The target is an ester cyclase.

Target sequence: MSELQDLVEELYRQFSEDDWADAERIFSPDVVTVAPGSEPLHGVEPFKAYAAGFHRAAPDARIALTQVVAESGTAIACEGVFSGTNTGPLVGPMGELPATGRSFELPFCDVFDVEEGKITSHRVYFDQMAFLGQLGLIPGQ

Starting nanobody, numbered sequentially along the chain: DVQLVESGGGLVQPGGSLRLSCAASESPIRLDDMAWYRQGPGEQRELVAVIGIGGSPNYADSVKGRFTISRDNAKNMVYLLMSNLRPEDTAVYYCNRLMAGPWGQGTQVTVSS

The two are predicted to dock like this:
Amino acid sequence: MSELQDLVEELYRQFSEDDWADAERIFSPDVVTVAPGSEPLHGVEPFKAYAAGFHRAAPDARIALTQVVAESGTAIACEGVFSGTNTGPLVGPMGELPATGRSFELPFCDVFDVEEGKITSHRVYFDQMAFLGQLGLIPGQ
Amino acid sequence: DVQLVESGGGLVQPGGSLRLSCAASESPIRLDDMAWYRQGPGEQRELVAVIGIGGSPNYADSVKGRFTISRDNAKNMVYLLMSNLRPEDTAVYYCNRLMAGPWGQGTQVTVSS
């Protein structure tokens, strides 16, 4: 298991346990996160806030590594699954929406750049339409 | 800083049509799901139409068959063609990436006889 894969698995553990106490051990303070529907997030705190939104909506949320797709000396591309149950409020453009009670299982891809043993770039790819559709939040469904 | 500017609203009679435009000035929209929302007087903002990255649209039941969302990635534009307008379509209309904030000023559509 590579050092890069170890970083990814630790990130996924911190997310799944909703426990960011050791986030600075895996992230550069200057990390940039790019995710669907947002401007780039600069730093660890904005990333934690982004992640907290998912945990607010789904306190049992987990992410699991399913495959390391590619790895070079400084970059790693991973596939994973994001899953949970929408038992908490979802905050978004329509205000605070009450929990739907629906479960979701969403494949995603993460790409990371790593320097000096810390993540400097985190690029997240997932299908927002699929996610909201599983929650019953896309109109006409 | 991404800025999305809505335009094309106005006063129209029932049965009329309007075409709303959404111009993105800072960042390309080609990799984003885009949406139109509306907020009527005293109402919560609602998702009216969504257009996926690949161009697949979805519509609220209240507007299906009357509204058409489209995108022009080369011009960095999203459109909402509204036909057969009804008084209940009266609202401020907002455009954004799906699930994003912050909001622009929106564009007022008023349907009144």
């Amino acid at each position: 298991m590579s050092e890069l894969q170890d970083l990814v698995e630790e990130l996924y553990r911190q997310f799944s346990e909703d426990d960011w106490a050791d986030a600075e051990r895996i992230f550069s303070p200057d990390v940039v996160t790019v995710a669907p529907g947002s401007e780039p997030l600069h730093g660890v705190e904005p990333f934690k806030a982004y992640a907290a939104g998912f945990h607010r909506a789904a306190p049992d949320a987990r992410i699991a590594l399913t495959q390391v797709v590619a790895e070079s000396g400084t970059a790693i591309a991973c596939e994973g699954v994001f899953s949970g149950t929408n038992t908490g409020p979802l905050v978004g453009p329509m205000g605070e929406l009450p929990a739907t009670g629906r479960s979701f299982e969403l494949p995603f891809c993460d790409v990371f750049d790593v320097e000096e043993g810390k993540i400097t770039s985190h690029r997240v790819y997932f299908d927002q339409m699929a996610f909201l559709g599983q929650l019953g939040l896309i109109p006409g469904q | 800083d991404v800025q999305l500017v809505e335009s094309g609203g106005g006063l129209v009679q029932p049965g009329g049509s309007l075409r709303l435009s959404c111009a993105a000035s800072e960042s390309p929209i080609r990799l984003d799901d885009m949406a139109w929302y509306r907020q009527g007087p005293g109402e919560q903002r609602e998702l009216v139409a969504v257009i996926g990255i690949g161009g697949s649209p979805n519509y609220a039941d209240s507007v299906k068959g009357r509204f058409t969302i489209s995108r022009d990635n080369a011009k960095n534009m999203v459109y909402l063609l509204m036909s057969n307008l009804r008084p209940e379509d009266t609202a401020v209309y907002y455009c954004n990436r799906l699930m994003a904030g912050p909001w622009g000023q929106g564009t007022q559509v008023t349907v009144s006889s």

All structures and binding outcomes here are computed predictions, and none comes from an experiment.

## Round 1: R97T

What's the call on the binder mutation R97T: keep, cut or indifferent?

Result: Cut, as predicted binding worsens. R97, in CDR3, forms a salt bridge with the target's E39. Threonine is short and neutral, and the variant has no reliable docked position, which suggests that the charge pair helps anchor the binder.

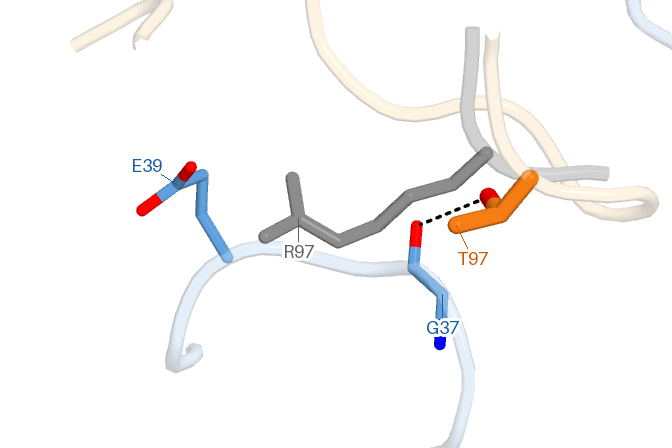
R97T beside target G37 and E39, with the old side chain in gray, the new one in orange and target residues in blue. In every panel, a dashed line is a polar contact in that particular model; a bond that most other predictions lack is treated as absent in the text.

## Round 2: D33L and R97E

Are D33L and R97E worth making?

Result: Probably not, since binding is predicted to fall sharply. D33, in CDR1, rests against target M129, close to the similarly charged D127. Leucine removes that repulsion, but R97E puts an acid where the partner of target E39 used to be. No convincing complex emerges. The charge reversal is a plausible cause, though it is not tested alone.

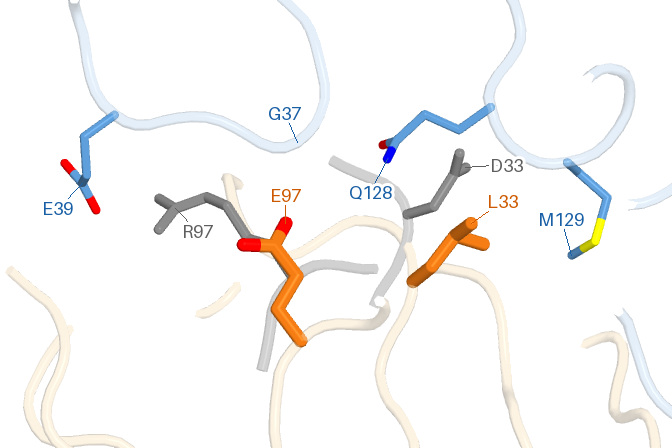
D33L and R97E with target G37, E39, Q128 and M129.

## Round 3: D33G and L98M

Would you expect D33G and L98M to help the binder engage the target?

Result: No, they should hinder it badly. In the baseline, CDR3's L98 lies against target L132 and hydrogen bonds to Q128 through its backbone. Methionine is more flexible, while glycine at 33 leaves no side chain to meet target M129. The modelled placement becomes uncertain, and either mutation could be responsible.

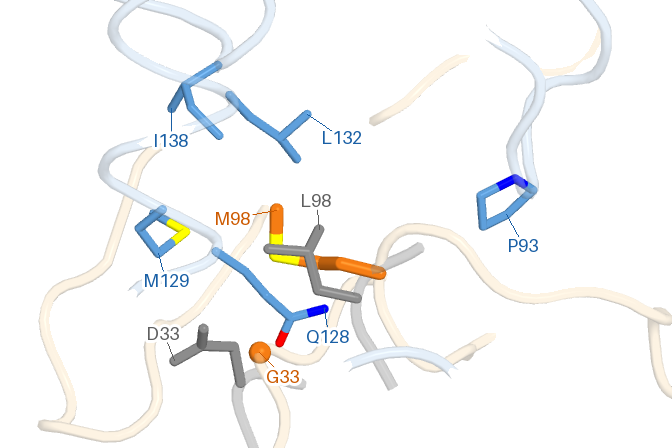
D33G and L98M with target P93, Q128, M129, L132 and I138.

## Round 4: D32Y and Y59T

How do D32Y and Y59T alter the interaction?

Result: They leave its predicted strength about the same. CDR1's D32 only grazes target G37, and tyrosine finds no lasting contact. In CDR2, T59 keeps the backbone-to-backbone hydrogen bond that Y59 makes with target G140. Elsewhere, binder R45 and A100 pick up target M94 and G37 respectively, while binder Y37 loses P93. The baseline stays.

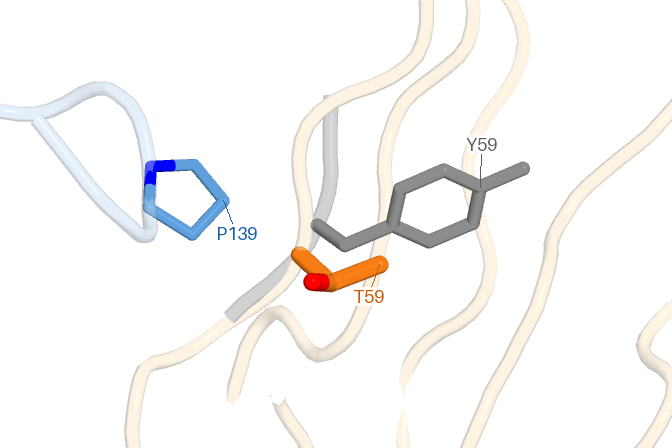
Y59T near target P139.

## Round 5: D33N

Is D33N likely to reinforce the interaction?

Result: Yes, the prediction improves. Asparagine keeps the contact with target M129, sheds the negative charge near D127 and adds a hydrogen bond to Q128. Binder L98 now leans on Q128 too. An amide of nearly the same shape seems to preserve the fit while relieving the repulsion. D33N joins the baseline.

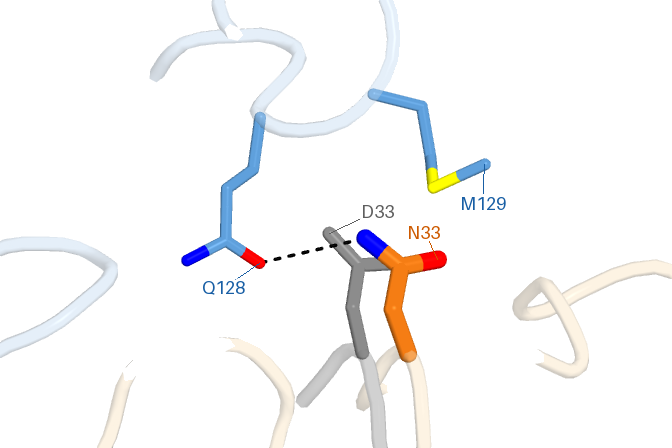
D33N with target Q128 and M129.

## Round 6: V50T and N58L

Do V50T and N58L damage binding?

Result: They do, and predicted binding suffers heavily. Both sit in CDR2, where V50 nestles against target M129 and P139, and N58 against I138. Threonine brings a hydroxyl into a greasy contact, and leucine replaces a polar amide. The variant cannot be docked with confidence, and the two effects cannot be separated.

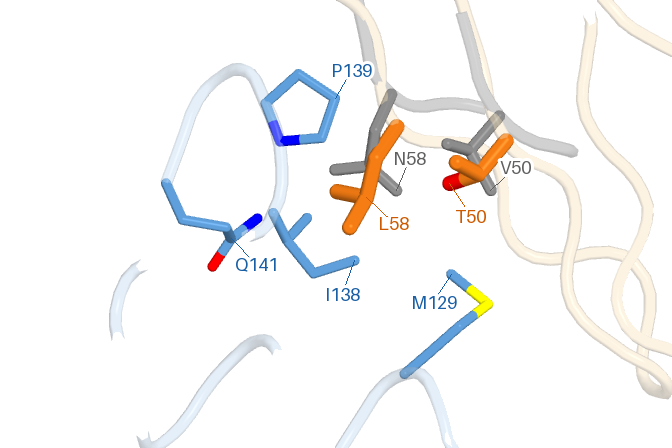
V50T and N58L with target M129, I138, P139 and Q141.

## Round 7: N33Y and S56T

Keep, cut or indifferent on N33Y with S56T?

Result: Cut, because predicted binding is far worse. N33Y swaps the small amide that bonds to target Q128 for a bulky ring, and no dependable binding position remains. CDR2's S56 has no persistent target contact to lose, so suspicion leans toward the tyrosine.

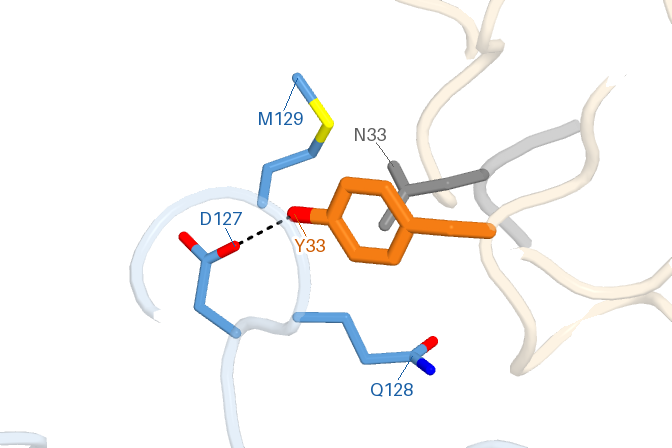
N33Y with target D127, Q128 and M129.

## Round 8: M99L and P102R

Is it worth introducing M99L and P102R in CDR3?

Result: Probably not, as a drop in binding is predicted. Like methionine, L99 touches target P93 and L132. Like proline, R102 touches target E39, forming no salt bridge despite its charge. The partners are unchanged, so the contacts do not explain the decline.

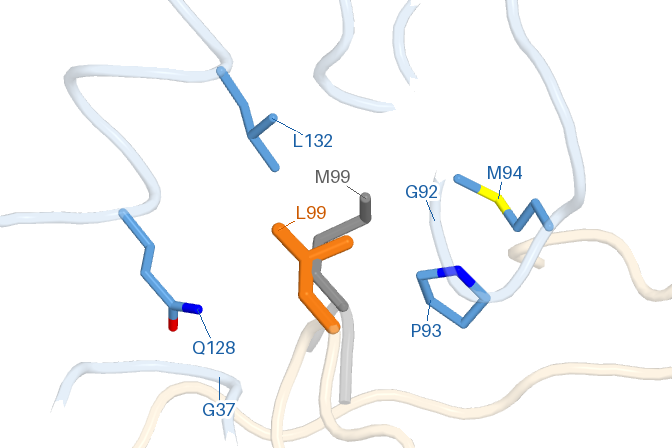
M99L with target G37, G92, P93, M94, Q128 and L132.

## Round 9: Y59I and M99W

Would you expect Y59I and M99W to help engagement?

Result: Yes, they should help. Where M99 reaches target P93 and L132, tryptophan also covers G92, M94, L97 and L137. I59 merely brushes target P139 and G140, without the earlier backbone bond, and binder D1 gains a contact with target E39. The broad ring on a hydrophobic patch is the likelier source of the gain, although it is not isolated. Both mutations enter the baseline.

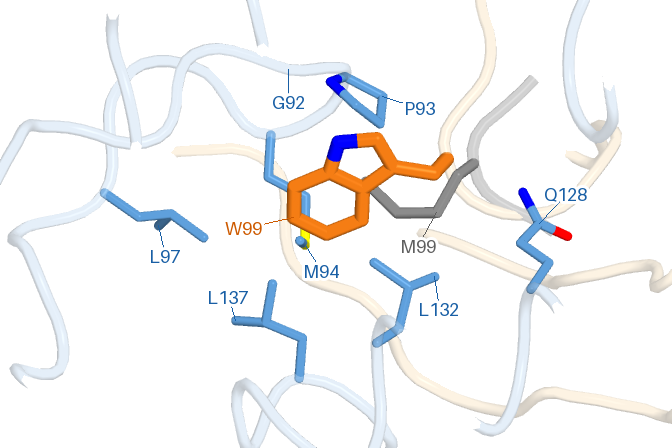
M99W with target G92, P93, M94, L97, Q128, L132 and L137.

## Round 10: I59L and L98G

What do I59L and L98G do to the interaction?

Result: They greatly diminish it in the prediction, leaving no well-defined complex. I59L is a modest change at a light contact. L98G removes the side chain lying against target Q128 and L132 and may loosen CDR3, making it the more probable cause.

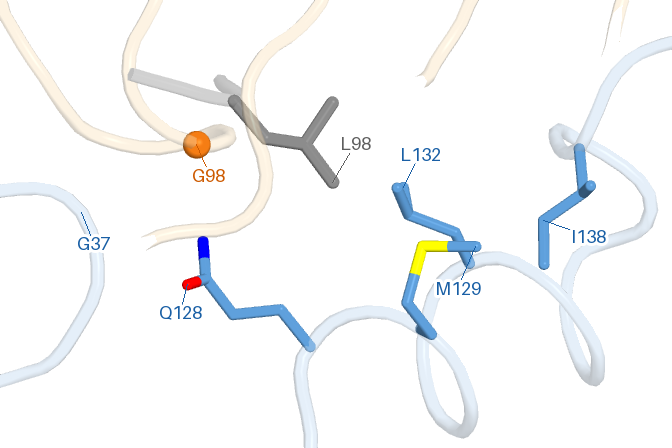
L98G with target G37, Q128, M129, L132 and I138.

## Round 11: N33Y

Is N33Y on its own likely to reinforce the current baseline?

Result: No, it is predicted to undermine binding severely. Y33 still touches target M129, but hydrogen bonds to D127 instead of Q128. Binder L98 loses its packing against Q128, and binder N58 loses target P139. The ring may be too large to let its neighbours settle, and it could also account for round 7.

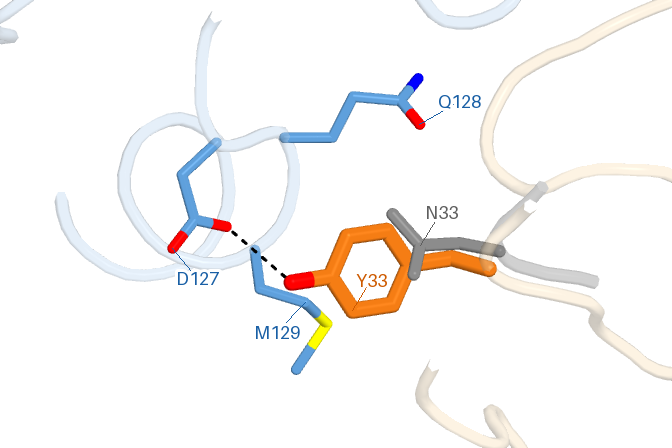
N33Y alone, with target D127, Q128 and M129.

## Round 12: A100I and G101E

Do A100I and G101E in CDR3 harm binding?

Result: They don't, and predicted binding improves. A100 only skims target G37 and P93, whereas isoleucine sits against G37, S38 and E39. G101 has no stable contact, and glutamate just grazes target P93. Binder D1 loses E39, and W99 gives up target G92 and L97. Fuller packing at 100 may outweigh these losses, but neither mutation is tested alone. Both are carried forward.

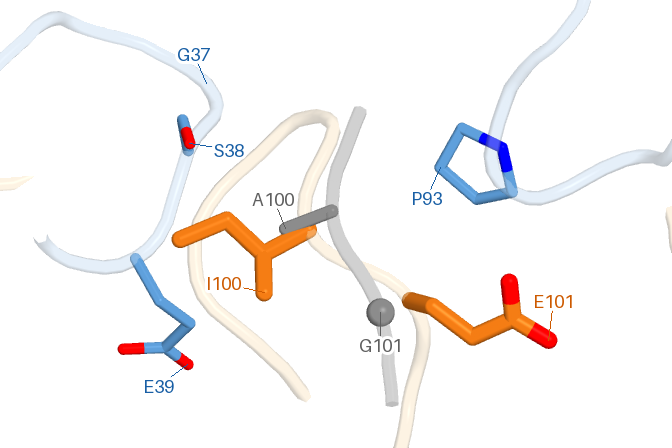
A100I and G101E with target G37, S38, E39 and P93.

## Round 13: I59S

What's the call on I59S: keep, cut or indifferent?

Result: Indifferent, with predicted binding essentially flat. In this baseline, I59 makes the backbone bond to target G140, and serine does too. Binder Q44 loses a hydrogen bond to the backbone of target E96, and N58 loses target P139, at little apparent cost. I59 stays.

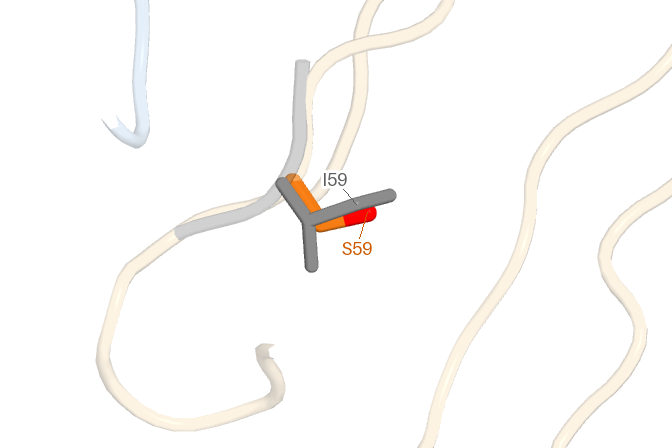
I59S, with no target residue close enough to be drawn.

## Round 14: I59V

Is I59V worth it?

Result: Not for binding, as no real change is expected. Valine also keeps the bond to target G140. A contact made through the main chain would explain why several side chains serve here. The baseline is unchanged.

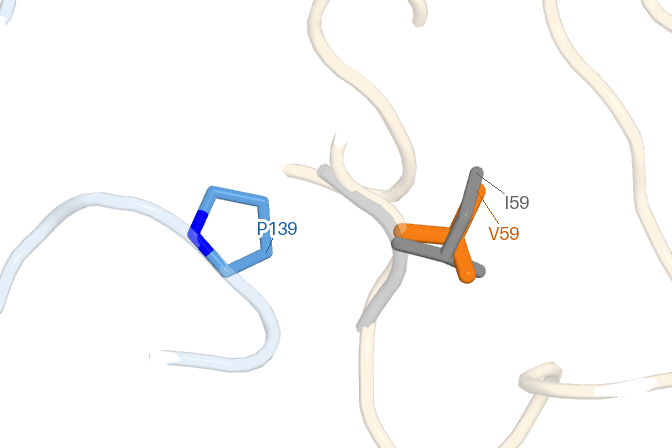
I59V near target P139.

## Round 15: I100V

Would you expect I100V to help engagement?

Result: No, modelled engagement seems unaffected. Valine is one carbon smaller but meets the same target residues, G37, S38 and E39, so either branched side chain appears sufficient. The baseline retains I100.

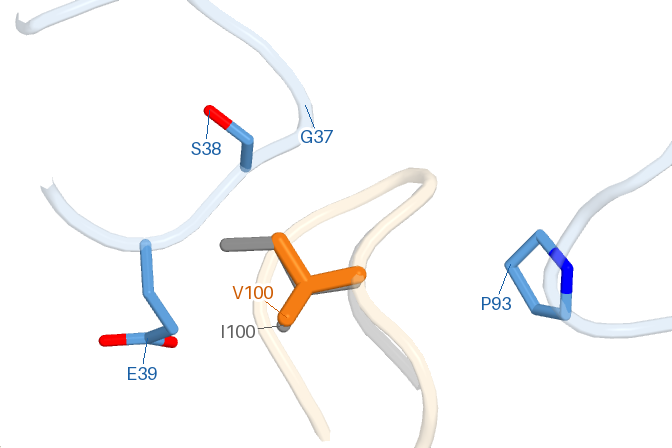
I100V with target G37, S38, E39 and P93.

## Round 16: L98P and P102L

How do L98P and P102L change the interaction?

Result: They weaken it drastically in the prediction, and the binder's placement becomes unreliable. Proline lacks a backbone NH and restricts the loop, which could disrupt L98's backbone bond to target Q128 and its packing on Q128 and L132. P102 only brushes target P93, but replacing it may also reshape CDR3.

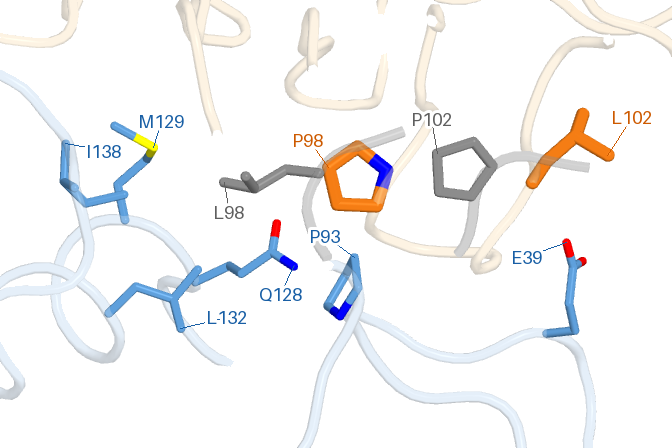
L98P and P102L laid onto the earlier design's pose, with target E39, P93, Q128, M129, L132 and I138.

## What this target wants

The best design comes from round 12 and carries D33N, Y59I, M99W, A100I and G101E. It is predicted to bind far better than the start, with a confidently modelled interface.

Final sequence: DVQLVESGGGLVQPGGSLRLSCAASESPIRLDNMAWYRQGPGEQRELVAVIGIGGSPNIADSVKGRFTISRDNAKNMVYLLMSNLRPEDTAVYYCNRLWIEPWGQGTQVTVSS

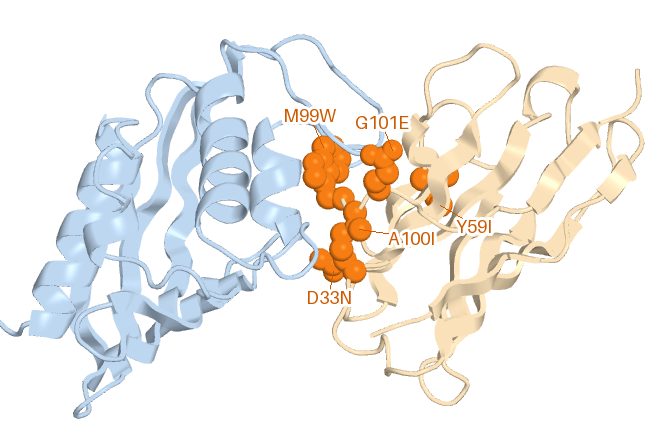
The final complex, with the target in pale blue, the binder in pale orange and side chains that differ from the start as orange spheres.

The predictions favor a largely hydrophobic CDR3 with a charged anchor. Binder R97 pairs with target E39, L98 holds Q128 and L132, and W99 spreads over P93, M94, L132 and L137. Isoleucine or valine at 100 covers the target's G37 to E39 loop. At binder position 33, they favor a small, neutral amide that bonds to target Q128.

Around this core, binder V50 and N58 meet the target's M129, I138 and P139, while framework residues Y37, Q44, R45 and L47 gather around target P93 and M94. Binder position 59 reaches target G140 through its backbone and accepts isoleucine, valine or serine.

The clearest things to avoid are an acid or tyrosine at binder position 33 and the loss of R97. Replacing L98, V50 or N58 also looks risky, though that evidence comes only from paired mutations.